# Antibody Fv design against a DUF5666 domain-containing protein

The target is a DUF5666 domain-containing protein from Candidatus Brennerbacteria bacterium CG11_big_fil_rev_8_21_14_0_20_43_10.

Target sequence (residues unprefixed): MITSLITTASGEVTEISDRTLTLSKEGDTLTILIKEDTPIYQEIPSEEIEGVPTPVGKKEIEFGEIKIGDKVNISCQLKVDGSLEGVDVMVLP

Starting Fv (heavy chain H: and light chain L:, each numbered sequentially): VH: DVQLQESGPSLVKPSQTLSLTCSVTGDSITSNSWSWIRKFPGNRLEYMGFVGKKGKTLYNPSLKSRISITRDTSKNQYYLDLNSVTTEDTATYYCANFNLVYWGQGTLVTVSA VL: DIVLTQSPATLSVTPGNSVSLSCRASQSIFQYLHWYQQKSHESPRLLIKYIVTPVSGIPSRFSGSGSGTDFTLSINSVETEDFGMYFCQQSNEFPLTFGGGTKLEIK

Folding the sequences together gives this model.
């Protein structure tokens, strides 16, 4: 019995409603709830962040900065009610 | 297309400083951040450190104060200096860009008496 | 430092069969897990970034999966050019670290 399933979904954001993202990839769609405590990161070019050298260009962003058309990877947990909930989000360039 | 190439001595004696050069073509050295990585015998990879776009550096604590990474923007090159080497520093040394997509060919440096 | 443990150390396979390579992190690294191939006398080649995203030009038989601390590189129908070393690498925190590698060799 699988009581907790975590996997990474990828796709293009086609709809944003409240804190719910709809992803599309090759004709399939998934709708994922992104809670306020779910970390959201954006890959950035090789730049220093506020004077701190970072070997990996990433920036934590707010949910409202996600746009329709963005390519994203979302680690998802399948809840017992059949809904998907994001564990973390990566916005790709 | 970005290309990187390591150059420097293939043999260094213990207690000396290992000095390597990475020559970058296809991009300006000031437009990116640049890394040094080494691969030991037995296929263990170690990230050594990098120099950022504004010239700041960050080094692996395992190398303590032995490591220095610098650059020369007029030559479009950046450099590795590793002080006080021992035979445990024998490895293939690679230069690479910030996100480790573009790698040089690697250069084997042997530390031997 | 974040430790990445790859298993098995060596994987022998007949061309045409499929394989899975494991990478486990000592703590959650979120999506900051990448896979590299290194053939003899070559530099590492990035295959998959951020767990699941193939780099342009990588054959579709390569795929990544997992999350958090458990990650897998899958090769569907292995070809002779696929033999070599495979490394996972994390970019969640400095210093960047690599797994110990899995050698994929002909059976």
């Amino acid at each position: 019995m699988i009581t907790s399933l975590i996997t990474t979904a990828s796709g293009e954001v086609t709809e944003i409603s409240d804190r719910t993202l709809t992803l599309s990839k090759e004709g399939d769609t998934l709708t994922i709830l992104i809670k306020e405590d779910t970390p959201i990161y954006q890959e950035i070019p090789s730049e220093e962040i506020e004077g701190v050298p970072t070997p990996v260009g990433k920036k934590e962003i707010e949910f409202g900065e996600i746009k329709i058309g963005d390519k994203v990877n979302i680690s998802c947990q399948l809840k017992v009610d059949g809904s998907l909930e994001g564990v973390d989000v990566m916005v790709l360039p | 297309d970005v290309q990187l190439q390591e150059s420097g001595p293939s043999l260094v004696k213990p207690s000396q400083t290992l000095s390597l050069t990475c020559s970058v073509t296809g991009d300006s050295i000031t437009s990116n951040s640049w890394s040094w990585i080494r691969k030991f015998p037995g296929n263990r990879l170690e990230y050594m450190g990098f120099v950022g776009k504004k010239g700041k550096t960050l080094y692996n604590p395992s190398l303590k104060s032995r490591i220095s990474i610098t650059r020369d923007t007029s030559k479009n090159q950046y450099y590795l200096d590793l002080n006080s080497v021992t035979t445990e520093d024998t490895a293939t040394y690679y230069c690479a860009n910030f996100n480790l997509v573009y790698w040089g060919q690697g250069t084997l440096v042997t530390v031997s008496a | 430092d974040i430790v990445l443990t790859q298993s098995p150390a060596t994987l022998s396979v007949t061309p045409g069969n499929s394989v899975s390579l494991s990478c486990r992190a000592s703590q959650s690294i979120f999506q900051y897990l990448h896979w590299y191939q290194q053939k003899s006398h070559e530099s590492p080649r990035l295959l998959i970034k951020y767990i699941v995203t193939p780099v342009s030009g990588i054959p579709s038989r390569f795929s990544g999966s997992g999350s958090g601390t458990d990650f897998t590189l899958s090769i569907n129908s292995v070809e002779t050019e696929d033999f070599g070393m495979y490394f996972c690498q994390q970019s969640n925190e400095f210093p960047l670290t690599f797994g110990g590698g899995t050698k994929l060799e002909i059976k």

All structures and outcomes here are computed rather than measured, and real binding may differ.

## 1. L:V52Y

The predicted effect of L:V52Y on binding, judged against the starting design, is a large reduction. In CDR-L2, L:Val52 rests against Thr8 on a target strand. With tyrosine, the Fv has no reliably placed binding mode, perhaps because the ring needs more room than this spot offers.

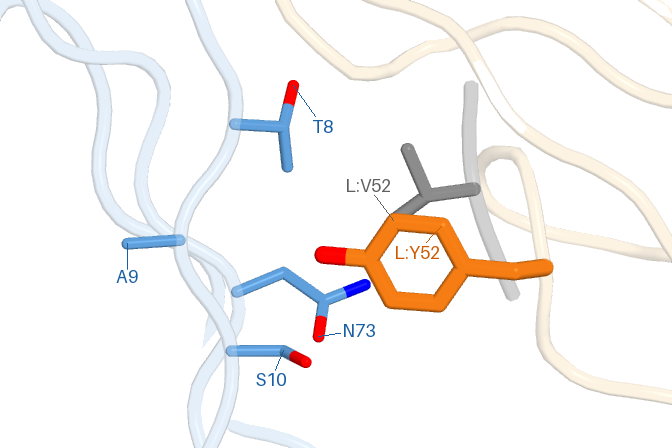
L:V52Y near target Thr8, Ser10 and Asn73, with the old side chain gray, the new one orange and target residues blue. These views use one predicted model apiece and draw its polar contacts as dashes; the discussion ignores those that don't recur across predictions.

## 2. H:K56R

The H:K56R variant should bind less tightly than the starting design, according to the prediction. H:Lys56, in CDR-H2, only grazes target Gly51. Arginine keeps the positive charge, yet the complex can no longer be modelled with confidence. So faint an original contact does not explain the loss.

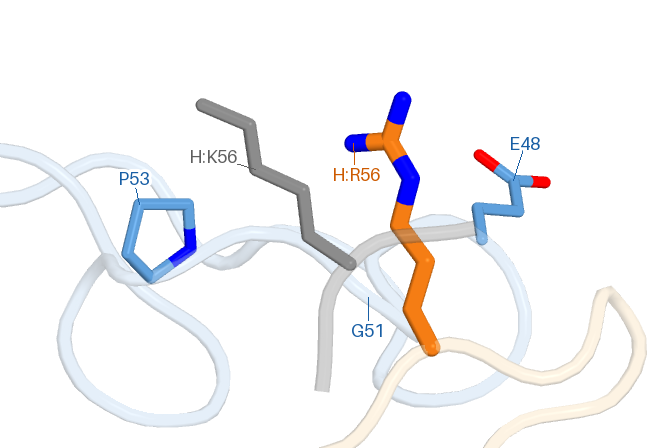
H:K56R near target Glu48, Gly51 and Pro53.

## 3. L:V52Q

L:V52Q is predicted to bind more loosely than the starting design. Glutamine replaces the compact valine beside target Thr8 with a longer, polar side chain, and the Fv's placement becomes uncertain. Aromatic bulk is therefore unlikely to be the only difficulty here.

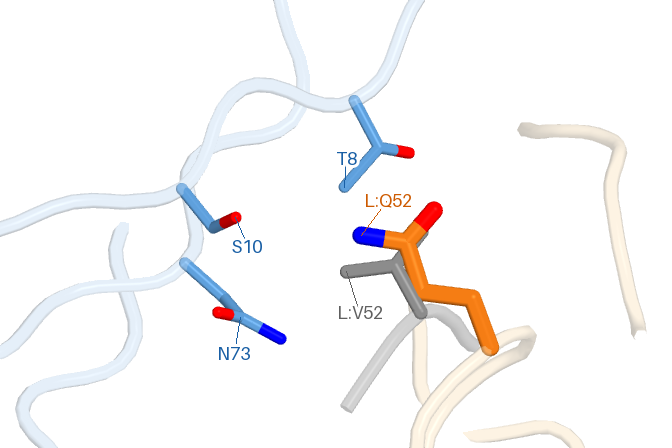
L:V52Q near target Thr8, Ser10 and Asn73.

## 4. L:V52R

Against the starting design, the expected effect of L:V52R is a reduction in binding. Again, no dependable complex emerges. Tyrosine, glutamine and arginine are all longer and more polar than valine, which suggests that a short, nonpolar side chain suits the contact with target Thr8.

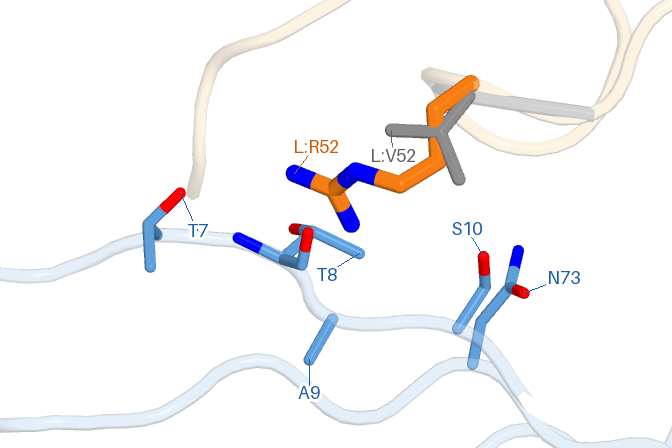
L:V52R, overlaid on the earlier design's pose, near target Thr8, Ser10 and Asn73.

## 5. L:Y32F

In the prediction, the L:Y32F variant binds far more tightly than the starting design. This CDR-L1 ring lies against target Tyr41, Lys58 and Met90 both before and after the swap, so the contacts alone do not explain the gain. The tyrosine hydroxyl makes no hydrogen bond to the target, and removing it may avoid the cost of burying an unpaired polar group. The swap is kept, making this the best design so far.

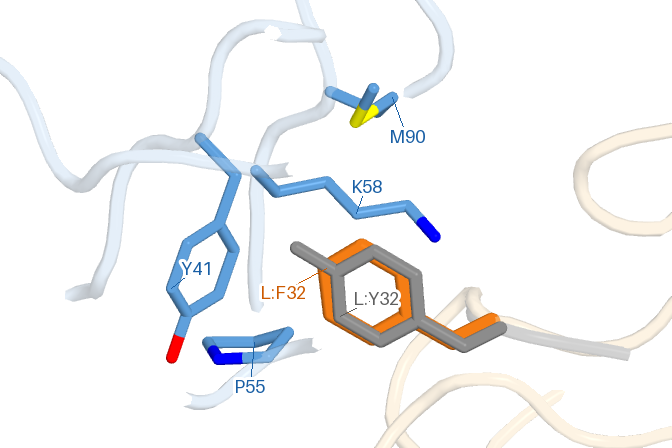
L:Y32F near target Tyr41, Lys58 and Met90.

## 6. L:S91I

L:S91I comes out looser in predicted binding than the best design so far. L:Ser91, in CDR-L3, brushes target Pro55, Val56 and Lys58, whereas isoleucine packs against Val56. The added hydrophobic contact does not pay off, possibly because the larger side chain crowds its neighbours.

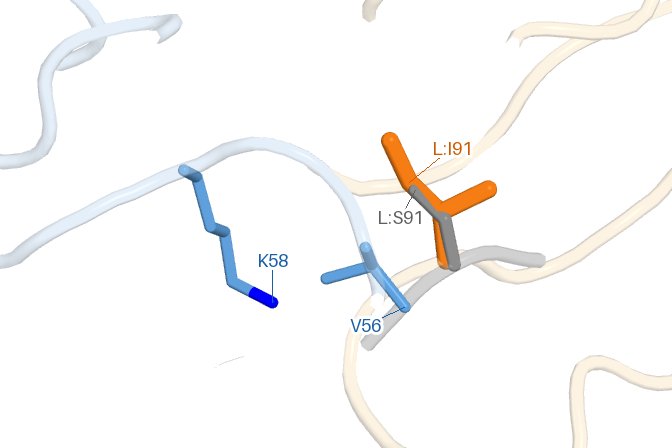
L:S91I near target Val56 and Lys58.

## 7. L:Y50W

The modelled effect of L:Y50W on binding, relative to the best design so far, is neutral. Both CDR-L2 rings lie against target Glu43, Met90 and Leu92, and the backbone hydrogen bond to Asn73 persists. Tryptophan also donates a hydrogen bond to Glu43, but tyrosine does so in the starting model too, so it may offer little that is new. L:Tyr50 stays.

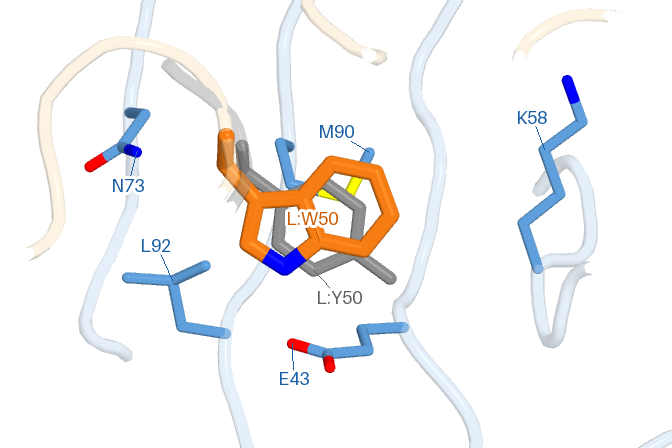
L:Y50W near target Glu43, Asn73, Met90 and Leu92.

## 8. L:S91T

The L:S91T variant is expected to bind about as well as the best design so far. Like serine, threonine makes only glancing contact with target Pro55 and Val56, and the light touch on Lys58 disappears. Set beside isoleucine, this suggests that the position tolerates a small polar residue better than a larger hydrophobic one. L:Ser91 stays.

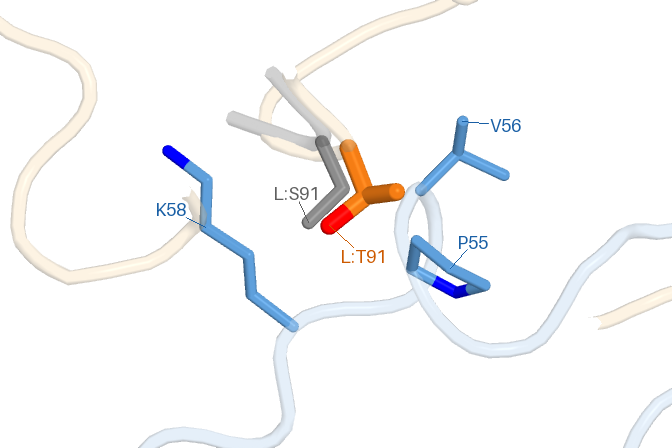
L:S91T near target Pro55, Val56 and Lys58.

## 9. H:S33D

H:S33D is probably indistinguishable from the best design so far in predicted binding. H:Ser33, in CDR-H1, skims Ser46 and Ile49 on the target's helix, and aspartate forms a hydrogen bond to Ser46. That bond may be offset by placing a negative charge near a glutamate-rich stretch. The swap is not kept.

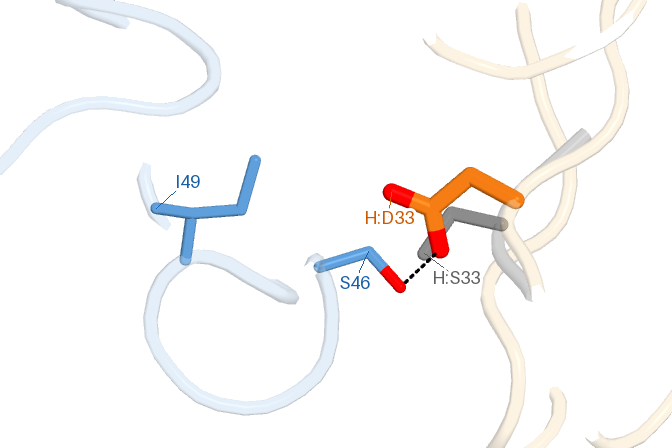
H:S33D near target Ser46 and Ile49.

## 10. L:Q31L

Judged against the best design so far, L:Q31L has a neutral effect on computed binding. L:Gln31, in CDR-L1, hydrogen-bonds to target Asp88 and to the backbones of Asn73 and Asp88, while packing against Asn73 and Met90. Leucine gives up those bonds and lies across Asn73, Asp88, Val89 and Met90. Broader packing seems to balance the lost polar contacts, and the best design is unchanged.

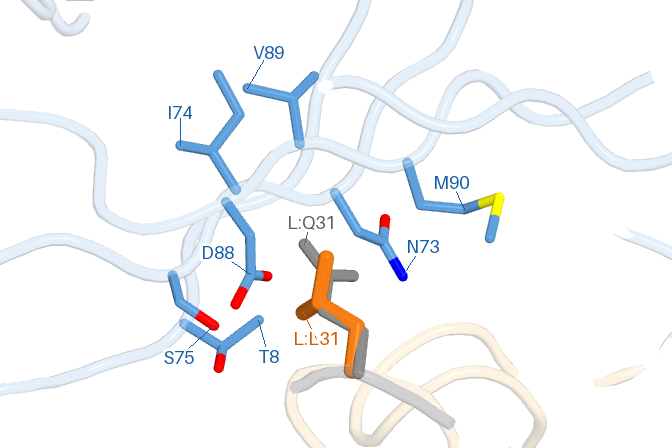
L:Q31L near target Asn73, Asp88, Val89 and Met90.

## 11. L:L96A

The L:L96A variant should roughly match the best design so far in predicted affinity. L:Leu96, in CDR-L3, just reaches target Val56, and alanine makes no lasting contact. The leucine apparently contributes little to the interface, though it stays in place.

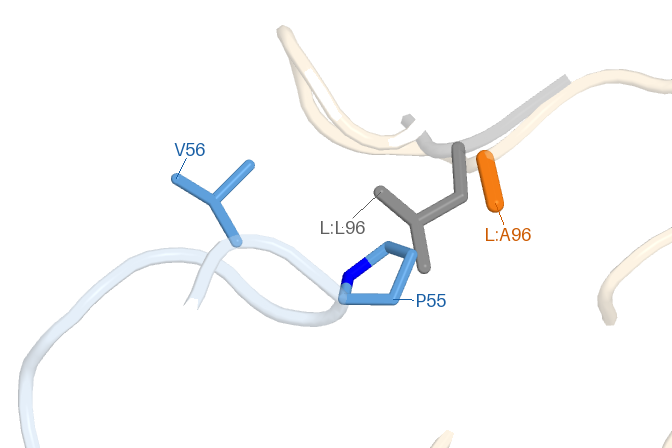
L:L96A near target Pro55 and Val56.

## 12. H:N99R

H:N99R is predicted to bind much like the best design so far. In CDR-H3, H:Asn99 hardly reaches target Glu43. Arginine forms a salt bridge with it, packs against Glu43 and Gly57, and hydrogen-bonds to the backbones of Ile44 and Gly57. Elsewhere, H:Ser33 and H:Phe98 pick up target Glu47, and H:Leu58 meets Pro55.

The cost of stripping water from charged groups and fixing a flexible side chain may cancel these gains. The swap is not kept.

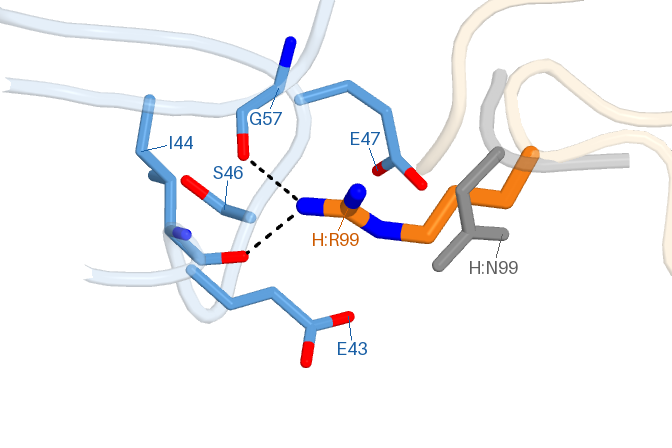
H:N99R near target Glu43, Ile44 and Gly57.

## 13. H:L58F

The predicted effect of H:L58F on binding, judged against the best design so far, is a large improvement. H:Leu58, in CDR-H2, has no consistent target contact, while phenylalanine reaches Glu50 on the helix and Pro55 in the following loop. Aromatic rings pack well against proline, and this one may steady the whole CDR: H:Phe50 gains contact with target Ile49, and H:Lys53 hydrogen-bonds to Ser46 and, through its backbone, to Glu50. The swap joins L:Y32F in the best design so far.

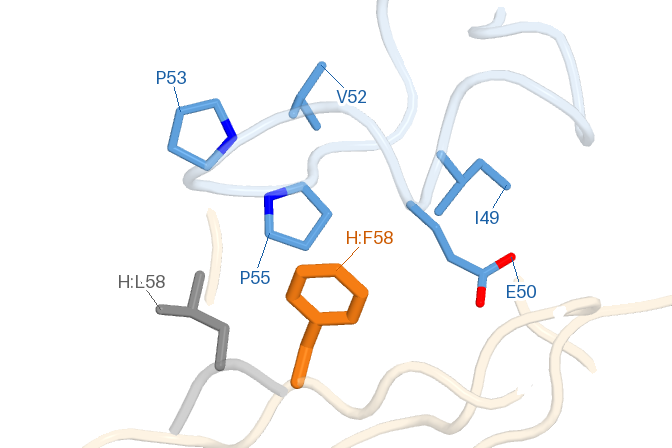
H:L58F near target Ile49, Glu50 and Pro55.

## 14. H:N99F and L:Q31L

The variant with H:N99F and L:Q31L is expected to bind more tightly than the best design so far. H:Phe99 packs against target Glu43 and Gly57, where asparagine only grazes Glu43. L:Leu31 trades glutamine's hydrogen bonds for packing on Thr8, Asn73, Ile74, Asp88, Val89 and Met90. H:Lys53 also gains a salt bridge to Glu47, while L:Phe30 loses contact with Tyr41.

Greater nonpolar coverage is a plausible cause. L:Q31L alone is neutral in variant 10, but that design lacks H:Phe58 and H:N99F is untested alone, so neither swap can take the credit. Both are carried forward.

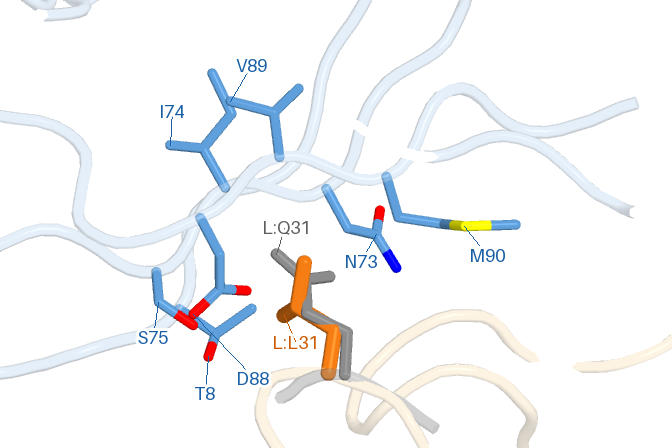
L:Q31L near target Thr8, Asn73, Ile74, Asp88, Val89 and Met90.

## 15. H:F58D and L:Y50F

H:F58D with L:Y50F is predicted to bind far more loosely than the best design so far. H:Asp58 loses the ring's contacts with target Glu50 and Pro55, and may be repelled by the acidic helix. H:Phe50 comes away from Ile49 and Pro55, and H:Lys53 loses its hydrogen bond to Ser46, though it gains packing on Glu47.

L:Phe50 still packs on target Glu43 and Met90 and keeps the backbone bond to Asn73. However, it has no hydroxyl to bond with Glu43 and no longer touches Leu92. Either swap could contribute to the loss, and neither is kept.

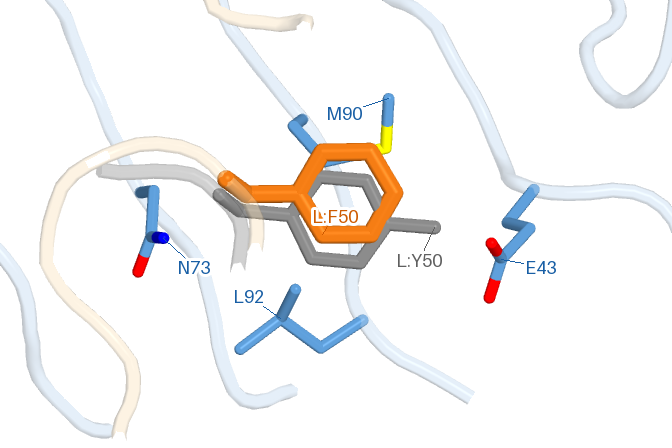
L:Y50F near target Glu43, Asn73, Met90 and Leu92.

## 16. H:F98M and L:L31R

The computed effect of H:F98M with L:L31R, against the best design so far, is a large reduction in binding. Beforehand, H:Phe98 in CDR-H3 packs against target Ile49 and Gly57, and L:Leu31 covers the strand surface around Ile74, Val89 and Met90. Afterwards the Fv cannot be placed reliably. Losing a rigid ring, putting a charge on a partly hydrophobic patch, or both could be responsible. Neither swap is kept.

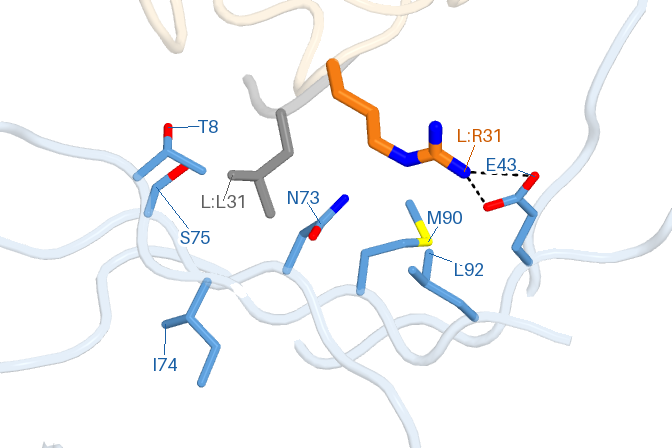
L:L31R near target Thr8, Asn73, Ile74 and Met90.

## Final design and target preferences

The best design overall is variant 14, carrying L:Q31L, L:Y32F, H:L58F and H:N99F. Its interface is modelled with confidence, and it is predicted to bind far more tightly than the starting design.

Final sequence: VH: DVQLQESGPSLVKPSQTLSLTCSVTGDSITSNSWSWIRKFPGNRLEYMGFVGKKGKTFYNPSLKSRISITRDTSKNQYYLDLNSVTTEDTATYYCANFFLVYWGQGTLVTVSA VL: DIVLTQSPATLSVTPGNSVSLSCRASQSIFLFLHWYQQKSHESPRLLIKYIVTPVSGIPSRFSGSGSGTDFTLSINSVETEDFGMYFCQQSNEFPLTFGGGTKLEIK

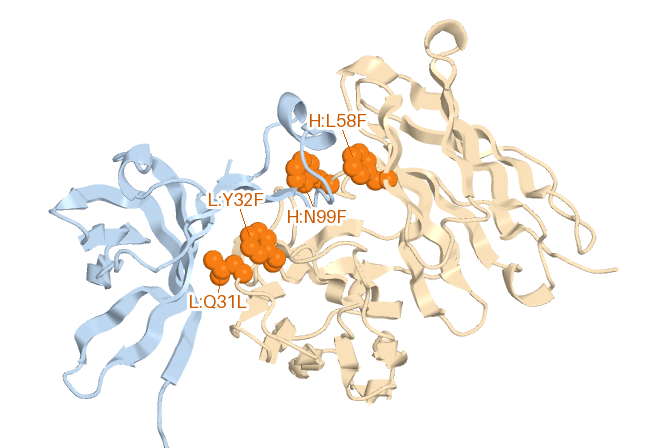
The final complex, with the target pale blue, the binder pale orange and side chains that differ from the start as orange spheres.

The predictions favor phenylalanine at L:32, against target Tyr41, Lys58 and Met90, and at H:58, against Glu50 and Pro55. These swaps give the clearest individual gains. H:Phe99 over Glu43 and Gly57 and L:Leu31 across the strands are favored as a pair, while H:Phe50 and H:Phe98 complete the aromatic packing around Ile49.

Polar contacts surround this packing. H:Lys53 forms a salt bridge with target Glu47, the CDR-H2 backbone bonds to Glu50, L:Thr53 to Asn73, and L:Asn92 to Lys58. At L:50, the predictions accept a ring that can donate a hydrogen bond to Glu43, either tyrosine or tryptophan.

They favor keeping valine at L:52, lysine at H:56 and a small residue at L:91. Long or polar replacements beside target Thr8 are best avoided, as are the pairs H:F58D with L:Y50F and H:F98M with L:L31R. Extra hydrogen bonds or salt bridges from H:Asp33 or H:Arg99 bring no predicted gain.